# Antibody Fv designs against a phage protein from Eubacteriales

Target, a phage protein from Eubacteriales: MEIMQVHQMITECWQLYKEYYSKELTDSEFEQVYQKASILAEKYENHSFATAMICAVVNELGEIGKRKRQREGGEDI

Starting Fv, numbered sequentially along each chain: VH: QVQLQESGPGLVKPSETLSLTCAVSGYNISIGLYWGWIRQPPGKGLEWIGSIYFSGKTYYNPSLKSRVTISVDTSKNQFSLKLSSVTAADTAVYYCAGGFEYWLLFRNWGQGTLVTVSS VL: QSVLTQPPSVSAAPGQKVTISCSGSSSNIGSYDVSWYQQLPGTAPKLLIYDNNRRPSGIPDRFSGSKSGTSATLGITGLQTGDEADYYCGTLDKSGAYVFGGGTKLEIK

All structures and outcomes here are computed predictions for the binding interface, not measurements.

## Heavy-chain loops and light CDR2

Step 1 combines heavy S to G at position 30, L to N at 33 and F to E at 100 with light R to L at 54. Under these edits, the predicted affinity moves downward. Neither the start nor the variant settles into a reliable pose, so contacts cannot explain the loss. The starting design is kept.

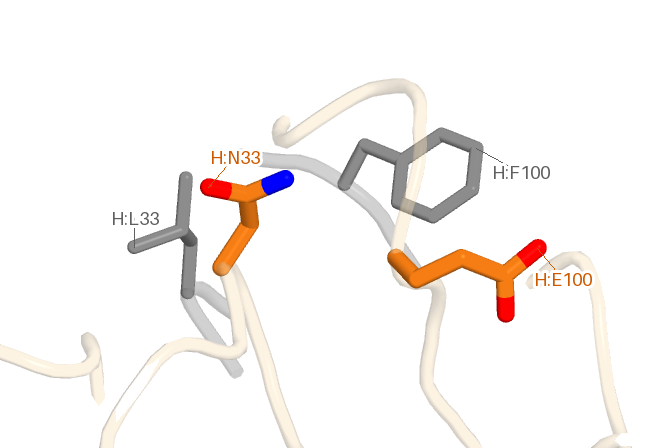
Heavy F to E at 100 and L to N at 33, with the old binder laid onto the new pose; old side chains are gray, new ones orange and target residues blue, though none is close enough to draw here. Only one of the repeated predictions is pictured each time, with dashes for its possible hydrogen bonds; the description keeps to bonds found in a majority of the models.

Step 2 changes heavy W to F at position 103 and light R to Y at 54. The pair likely makes a much tighter binder than the start. A defined pose emerges, in which light Y54 lies against target R69 and hydrogen-bonds to target E72, while heavy F103 holds no consistent contact. Replacing a positive side chain with an aromatic ring plausibly suits the neighborhood of an arginine, but the two edits cannot be credited separately. Both are carried forward.

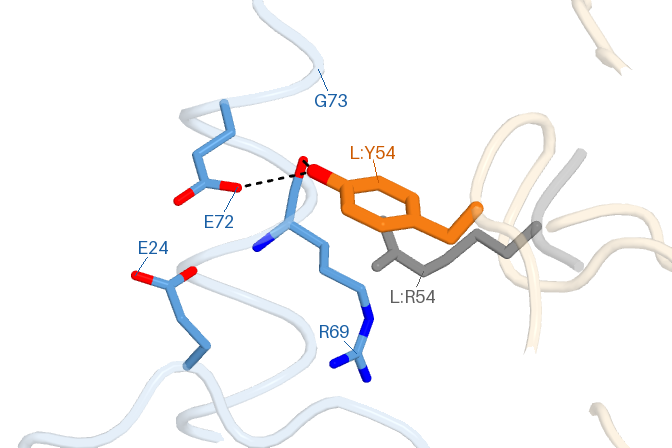
Light R to Y at 54, with target E24, R69, E72 and G73.

Step 3 changes heavy Y to D at position 27. This edit is expected to weaken the complex greatly. The tyrosine hydrogen-bonds to target E31 and rests against E31 and Y34, whereas the aspartate variant cannot be placed with confidence. Losing the ring and bringing a negative charge toward a glutamate are both likely costs. Heavy Y27 stays.

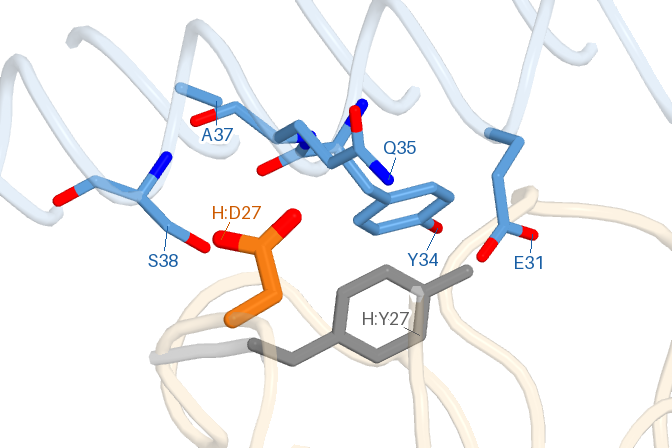
Heavy Y to D at 27, with the variant laid onto the earlier pose beside target E31, Y34, Q35, A37 and S38.

In step 4, light Y to K at position 54 is introduced into the best design so far, and predicted binding is weakened. The lysine forms a salt bridge with target E24, but gives up the tyrosine's contacts with R69 and E72 and puts a positive charge near R69. Light D51 also loses its packing on target R69 and its salt bridge to K66, although heavy Y102 gains contact with K66. The new ion pair apparently does not cover these losses, and the edit is dropped.

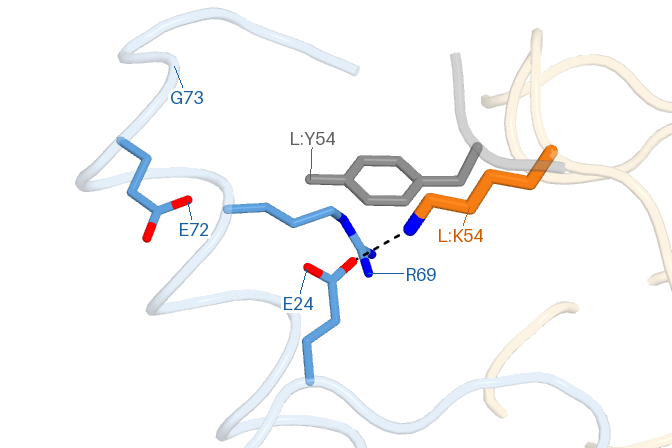
Light Y to K at 54, with target E24, R69, E72 and G73.

## Heavy CDR3 and the target surface around Y34

Step 5, heavy L to N at position 104, is likely a major setback. The leucine has no stable contact with the target in this model, yet with asparagine the pose becomes uncertain. Direct contacts do not explain this; the leucine may help hold CDR3 in shape. It is retained.

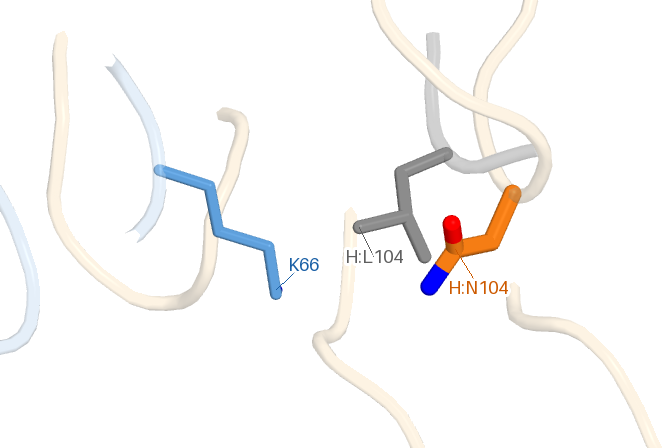
Heavy L to N at 104, with target K66.

Step 6 makes four heavy edits: S to Q at position 30, G to N at 32, F to Y at 54 and Y to Q at 102. Their predicted effect on binding is positive. Heavy Q30 reaches target N46, which the serine only grazes. Where glycine makes little contact, heavy N32 packs against target C55 and V58, hydrogen-bonds to the C55 backbone and uses its own backbone to bond to Y34.

Heavy Y54 keeps the phenylalanine's contact with target C55. Heavy Q102 keeps the contact with target G62 and adds hydrogen bonds to Y34 and N59. Neutral amides can both donate and accept hydrogen bonds, which seems to suit this partly polar surface. All four edits are carried forward, with their individual shares unknown.

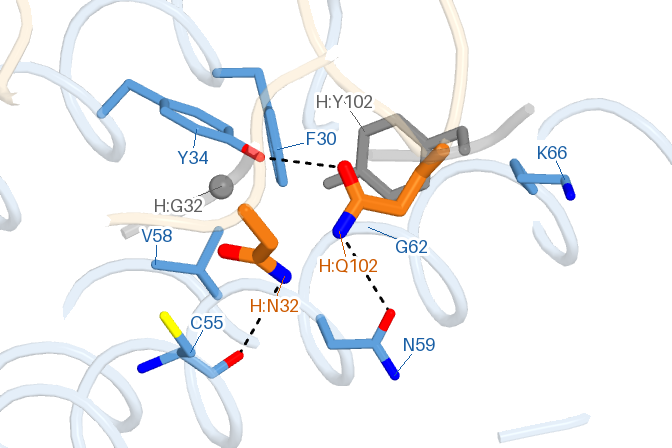
Heavy Y to Q at 102 and G to N at 32, with target F30, Y34, C55, V58, N59, G62 and K66.

Step 7 combines heavy N to Y at position 32 and F to M at 100 with light Y to D at 54 and S to K at 57. Under these edits, modelled affinity falls sharply, and no dependable pose remains. All four original residues touch the target: heavy N32 at Y34, C55 and V58, heavy F100 at F30 and Y34, light Y54 at R69, and light S57 through a backbone hydrogen bond to D27. Crowding at heavy 32 or the loss of two aromatic rings could be responsible. None of the edits is kept.

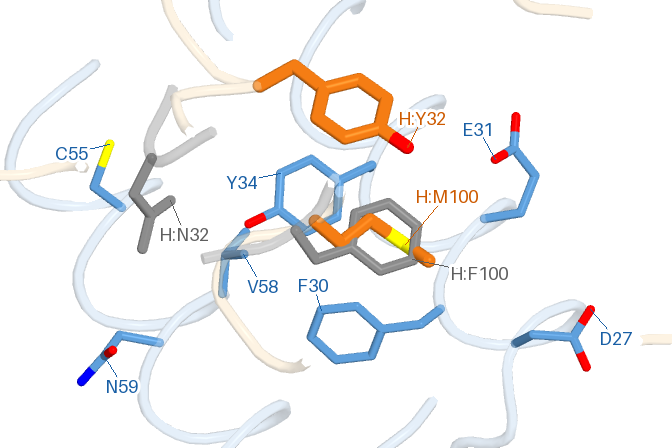
Heavy N to Y at 32 and F to M at 100, with the variant laid onto the earlier pose beside target D27, F30, E31, Y34, V58, N59 and C55.

Step 8 changes heavy L to M at position 33, heavy E to V at 101 and light Y to H at 32. Together they likely give a tighter binder than the best design so far. Heavy M33 sits against target Y34, as the leucine does. Heavy V101 gives up the glutamate's marginal contact with Y34, and neither residue at light 32 engages the target consistently. Heavy N32 even loses its contacts with target C55, so the contacts do not account for the gain. The three edits are carried forward.

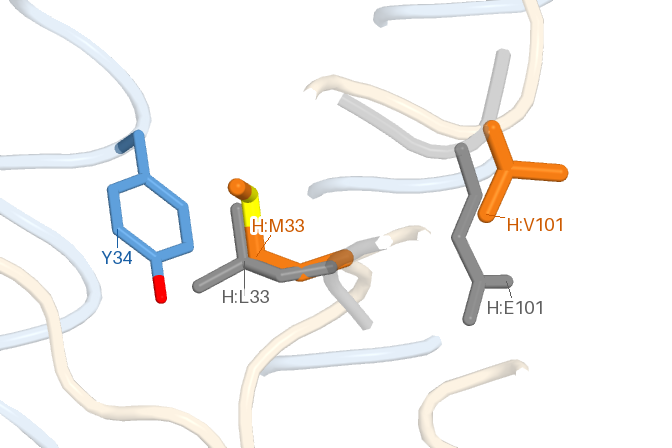
Heavy L to M at 33 and E to V at 101, with target Y34.

Step 9 changes heavy L to P at position 104, which is expected to weaken the complex. The leucine now packs against target D27, and proline loses that contact, although heavy N32 recovers its contacts with C55. Proline also restricts the backbone. Together with step 5, this suggests that the leucine supports the loop's shape or placement, and it stays.

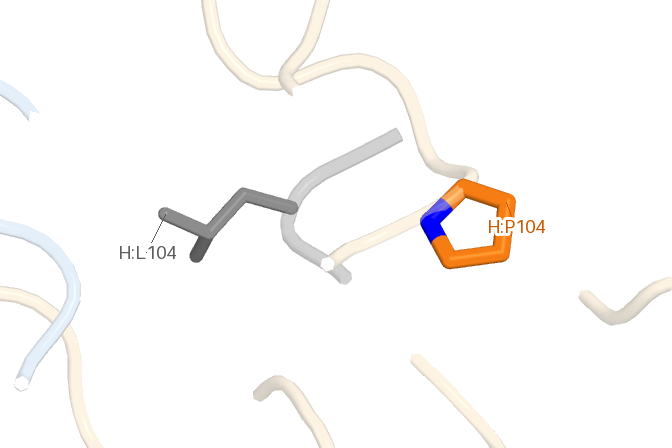
Heavy L to P at 104, with the old binder laid onto the new pose and no target residue near enough to draw.

In step 10, heavy Q to S at position 30, F to Y at 100 and Q to D at 102 are introduced with light D to Q at 51, and computed binding is weakened. Heavy S30 loses the hydrogen bond to target N46, while heavy Y100 covers target F30, E31 and Y34 as the phenylalanine does. Heavy D102 trades the hydrogen bond to target N59 for a salt bridge to K66, but sits near the like charge of E63.

Light Q51 still packs on and hydrogen-bonds to target R69, yet cannot form the aspartate's salt bridges to K66 and R69. Light D33 also loses a salt bridge to target K66, and heavy Y27 loses E31. These losses seem to outweigh the gains, which include heavy N32 contacts with target C55 and N59. The set is dropped.

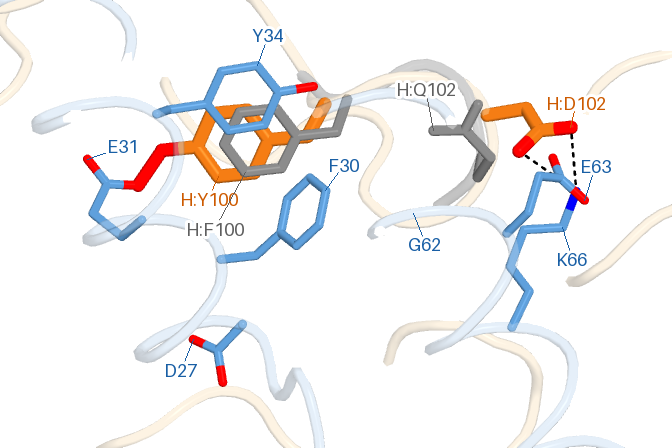
Heavy F to Y at 100 and Q to D at 102, with target D27, F30, E31, Y34, G62, E63 and K66.

## Heavy CDR1 and the flanking loops

Step 11, heavy Y to F at position 27 with heavy Y to P at 54, is likely a setback. Lacking a hydroxyl, heavy F27 cannot hydrogen-bond to target E31, and its packing shrinks from E31, Y34 and Q35 to Y34 alone. Heavy P54 loses the tyrosine's contact with target C55. Nearby, heavy I31 loses target I54, and heavy N32 exchanges V58 for C55 and N59. Either edit could explain the decline, and both tyrosines stay.

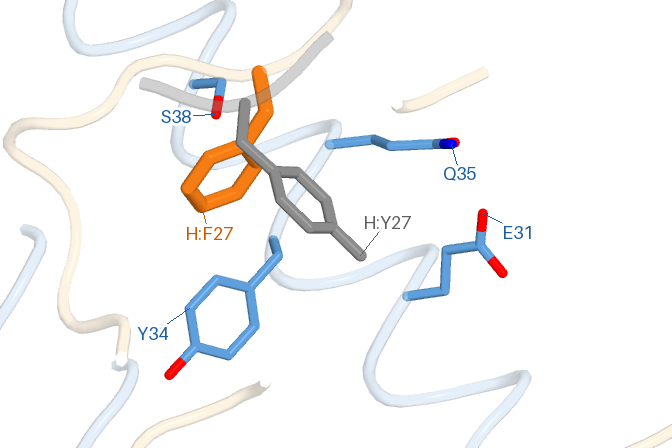
Heavy Y to F at 27, with target E31, Y34, Q35 and S38.

Step 12 combines heavy F to L at position 100 and L to Y at 104 with light N to I at 52 and Y to N at 54. The predicted effect on binding is strongly negative. Heavy L100 keeps target F30 and Y34 but loses E31, while heavy Y104 adds a hydrogen bond to target D27. Light 52 makes no lasting contact either way. Light N54 only brushes target R69 and loses the bond to E72, and light Y50 also stops packing on R69. Reduced aromatic cover at both sites is a plausible cause, and the edits are discarded.

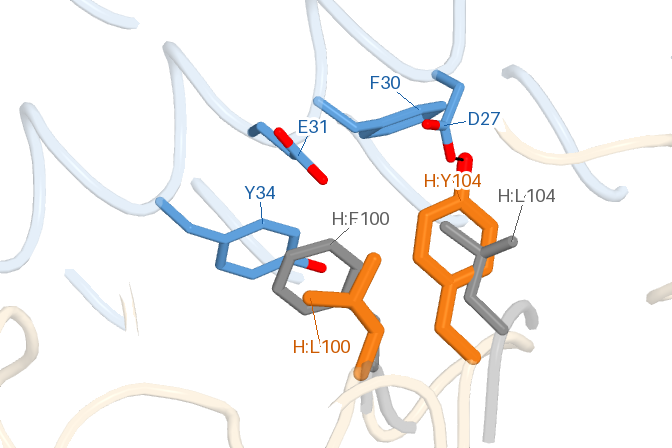
Heavy F to L at 100 and L to Y at 104, with target D27, F30, E31 and Y34.

Step 13 changes heavy Y to I at position 27, I to W at 31 and M to L at 33, plus light P to D at 56. Under these edits, predicted affinity drops steeply, and the pose is no longer well defined. Heavy I31 fits among target A41, T51, I54 and C55, where tryptophan may be too large. Isoleucine at heavy 27 cannot supply the ring or the hydrogen bond to target E31, and light D56 could bring a like charge near target D27. Leucine at heavy 33 packs on target Y34 in earlier designs, making it a less likely cause. Nothing is carried forward.

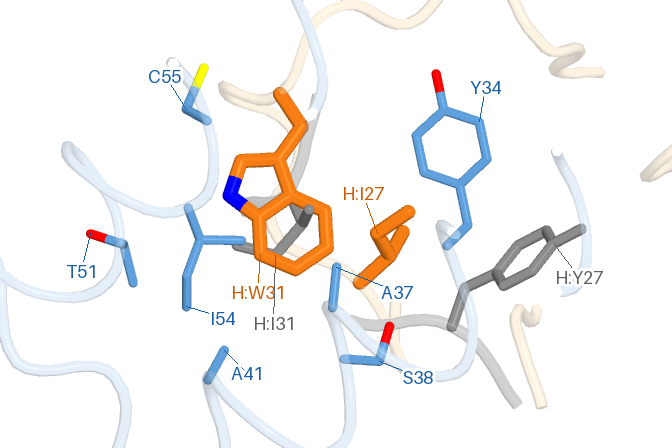
Heavy I to W at 31 and Y to I at 27, with target Y34, A37, S38, A41, T51, I54 and C55.

Step 14, heavy L to A at position 105, likely makes a tighter binder than the best design so far. Neither residue holds a contact with the target, but the CDR1 contacts rearrange. Heavy Y27 exchanges target E31 for S38, heavy I31 exchanges I54 for A37, and heavy N28 gains packing on E42. The smaller side chain may act indirectly by letting the loops settle differently. The edit is carried forward.

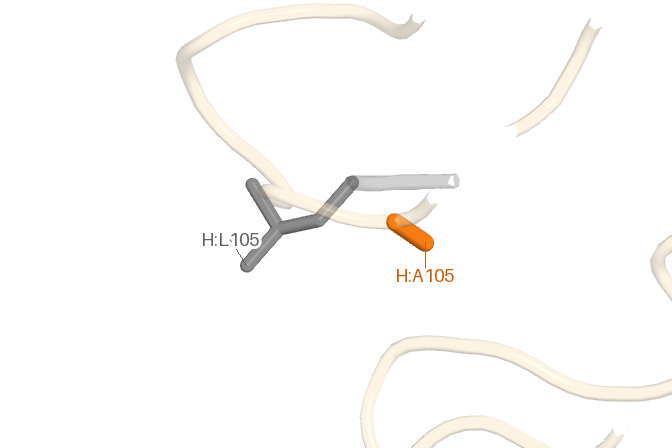
Heavy L to A at 105, with no target residue near enough to draw.

Step 15 changes heavy Y to F at position 27, heavy N to T at 28 and light Y to K at 54. These edits are expected to weaken the complex substantially. Heavy F27 still packs on target Y34 and Q35, with E31 replacing S38. Heavy T28 holds target S38 but loses the asparagine's hydrogen bonds to E42 and N46, and heavy G26 and Q30 lose their bonds to target Q35 and N46. Light K54 again pairs with target E24 while sitting near R69, an arrangement predicted to be unfavorable in step 4. A few new contacts with target F30 and Y34 evidently do not compensate, and the set is dropped.

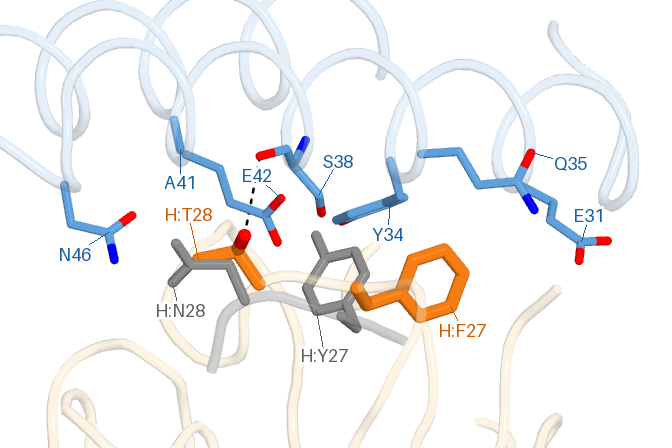
Heavy N to T at 28 and Y to F at 27, with target E31, Y34, Q35, S38, A41, E42 and N46.

In step 16, heavy N to L at position 28, N to W at 32 and Q to N at 102 are introduced with light Y to S at 54, and modelled binding is greatly weakened. The pose shifts. Heavy L28 keeps only packing on target E42, with none of the asparagine's hydrogen bonds. Heavy W32 touches only target Y34, losing C55, V58 and N59. Heavy N102 still meets target G62 and bonds to the N59 backbone, while light S54 scarcely reaches R69. Replacing two CDR1 amides with larger hydrophobic groups probably disrupts the polar network, though no edit is isolated. None is kept.

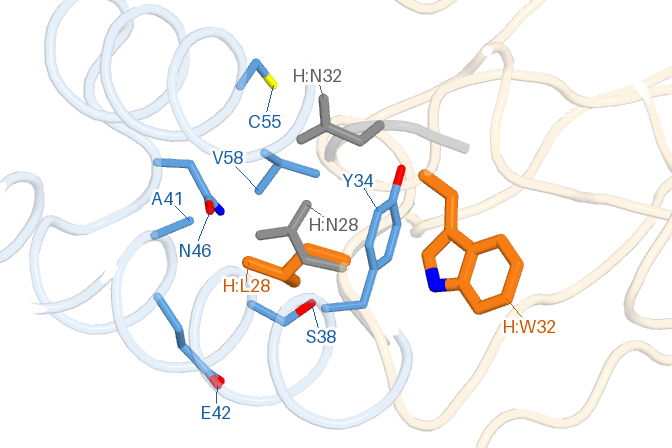
Heavy N to W at 32 and N to L at 28, with target Y34, S38, A41, E42, N46, C55 and V58.

## The resulting interface

The best design overall comes from step 14 and carries the edits of steps 2, 6, 8 and 14. It has a confidently modelled interface and is predicted to bind far better than the start.

Its sequence: VH: QVQLQESGPGLVKPSETLSLTCAVSGYNIQINMYWGWIRQPPGKGLEWIGSIYYSGKTYYNPSLKSRVTISVDTSKNQFSLKLSSVTAADTAVYYCAGGFVQFLAFRNWGQGTLVTVSS VL: QSVLTQPPSVSAAPGQKVTISCSGSSSNIGSHDVSWYQQLPGTAPKLLIYDNNYRPSGIPDRFSGSKSGTSATLGITGLQTGDEADYYCGTLDKSGAYVFGGGTKLEIK

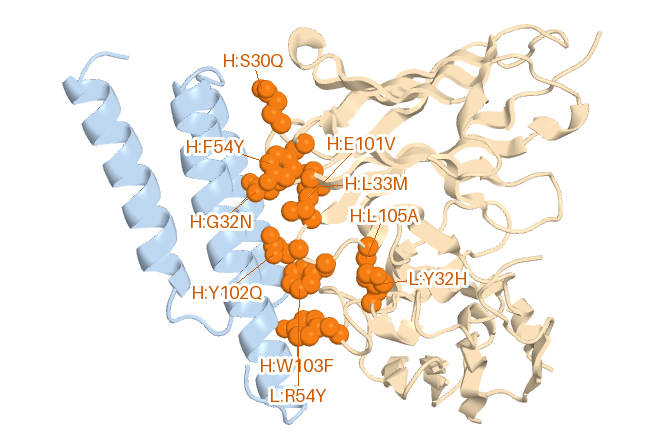
The whole complex, with the target pale blue, the binder pale orange and the side chains that differ from the start as orange spheres.

The predictions favor aromatic and hydrophobic packing around target Y34, supplied by heavy Y27, M33 and F100, with F100 also covering target F30 and E31. A compact hydrophobic residue, heavy I31, fits among target A37, A41, T51 and C55. Neutral hydrogen-bonding groups line this core: heavy N28 and Q30 toward target S38, E42 and N46, and heavy N32, Y54 and Q102 toward N59. Many of these preferences rest on combined edits.

At the charged end of the site, the models favor aromatic rings and an acidic partner for target R69, provided by light Y50, light Y54, heavy F103 and light D51. Heavy R107 pairs with target D27 and E31, and light Y50 and S57 hydrogen-bond to D27. Within heavy CDR3, leucine at 104 and alanine at 105 are favored, probably for indirect reasons.

The clearest edits to avoid, each predicted to be unfavorable on its own, are aspartate at heavy 27, lysine at light 54, and asparagine or proline at heavy 104. With less certainty, the predictions also argue against bulky rings at heavy 31 and 32, replacing the amides at heavy 28 and 30, and placing an acid at heavy 102 beside target E63.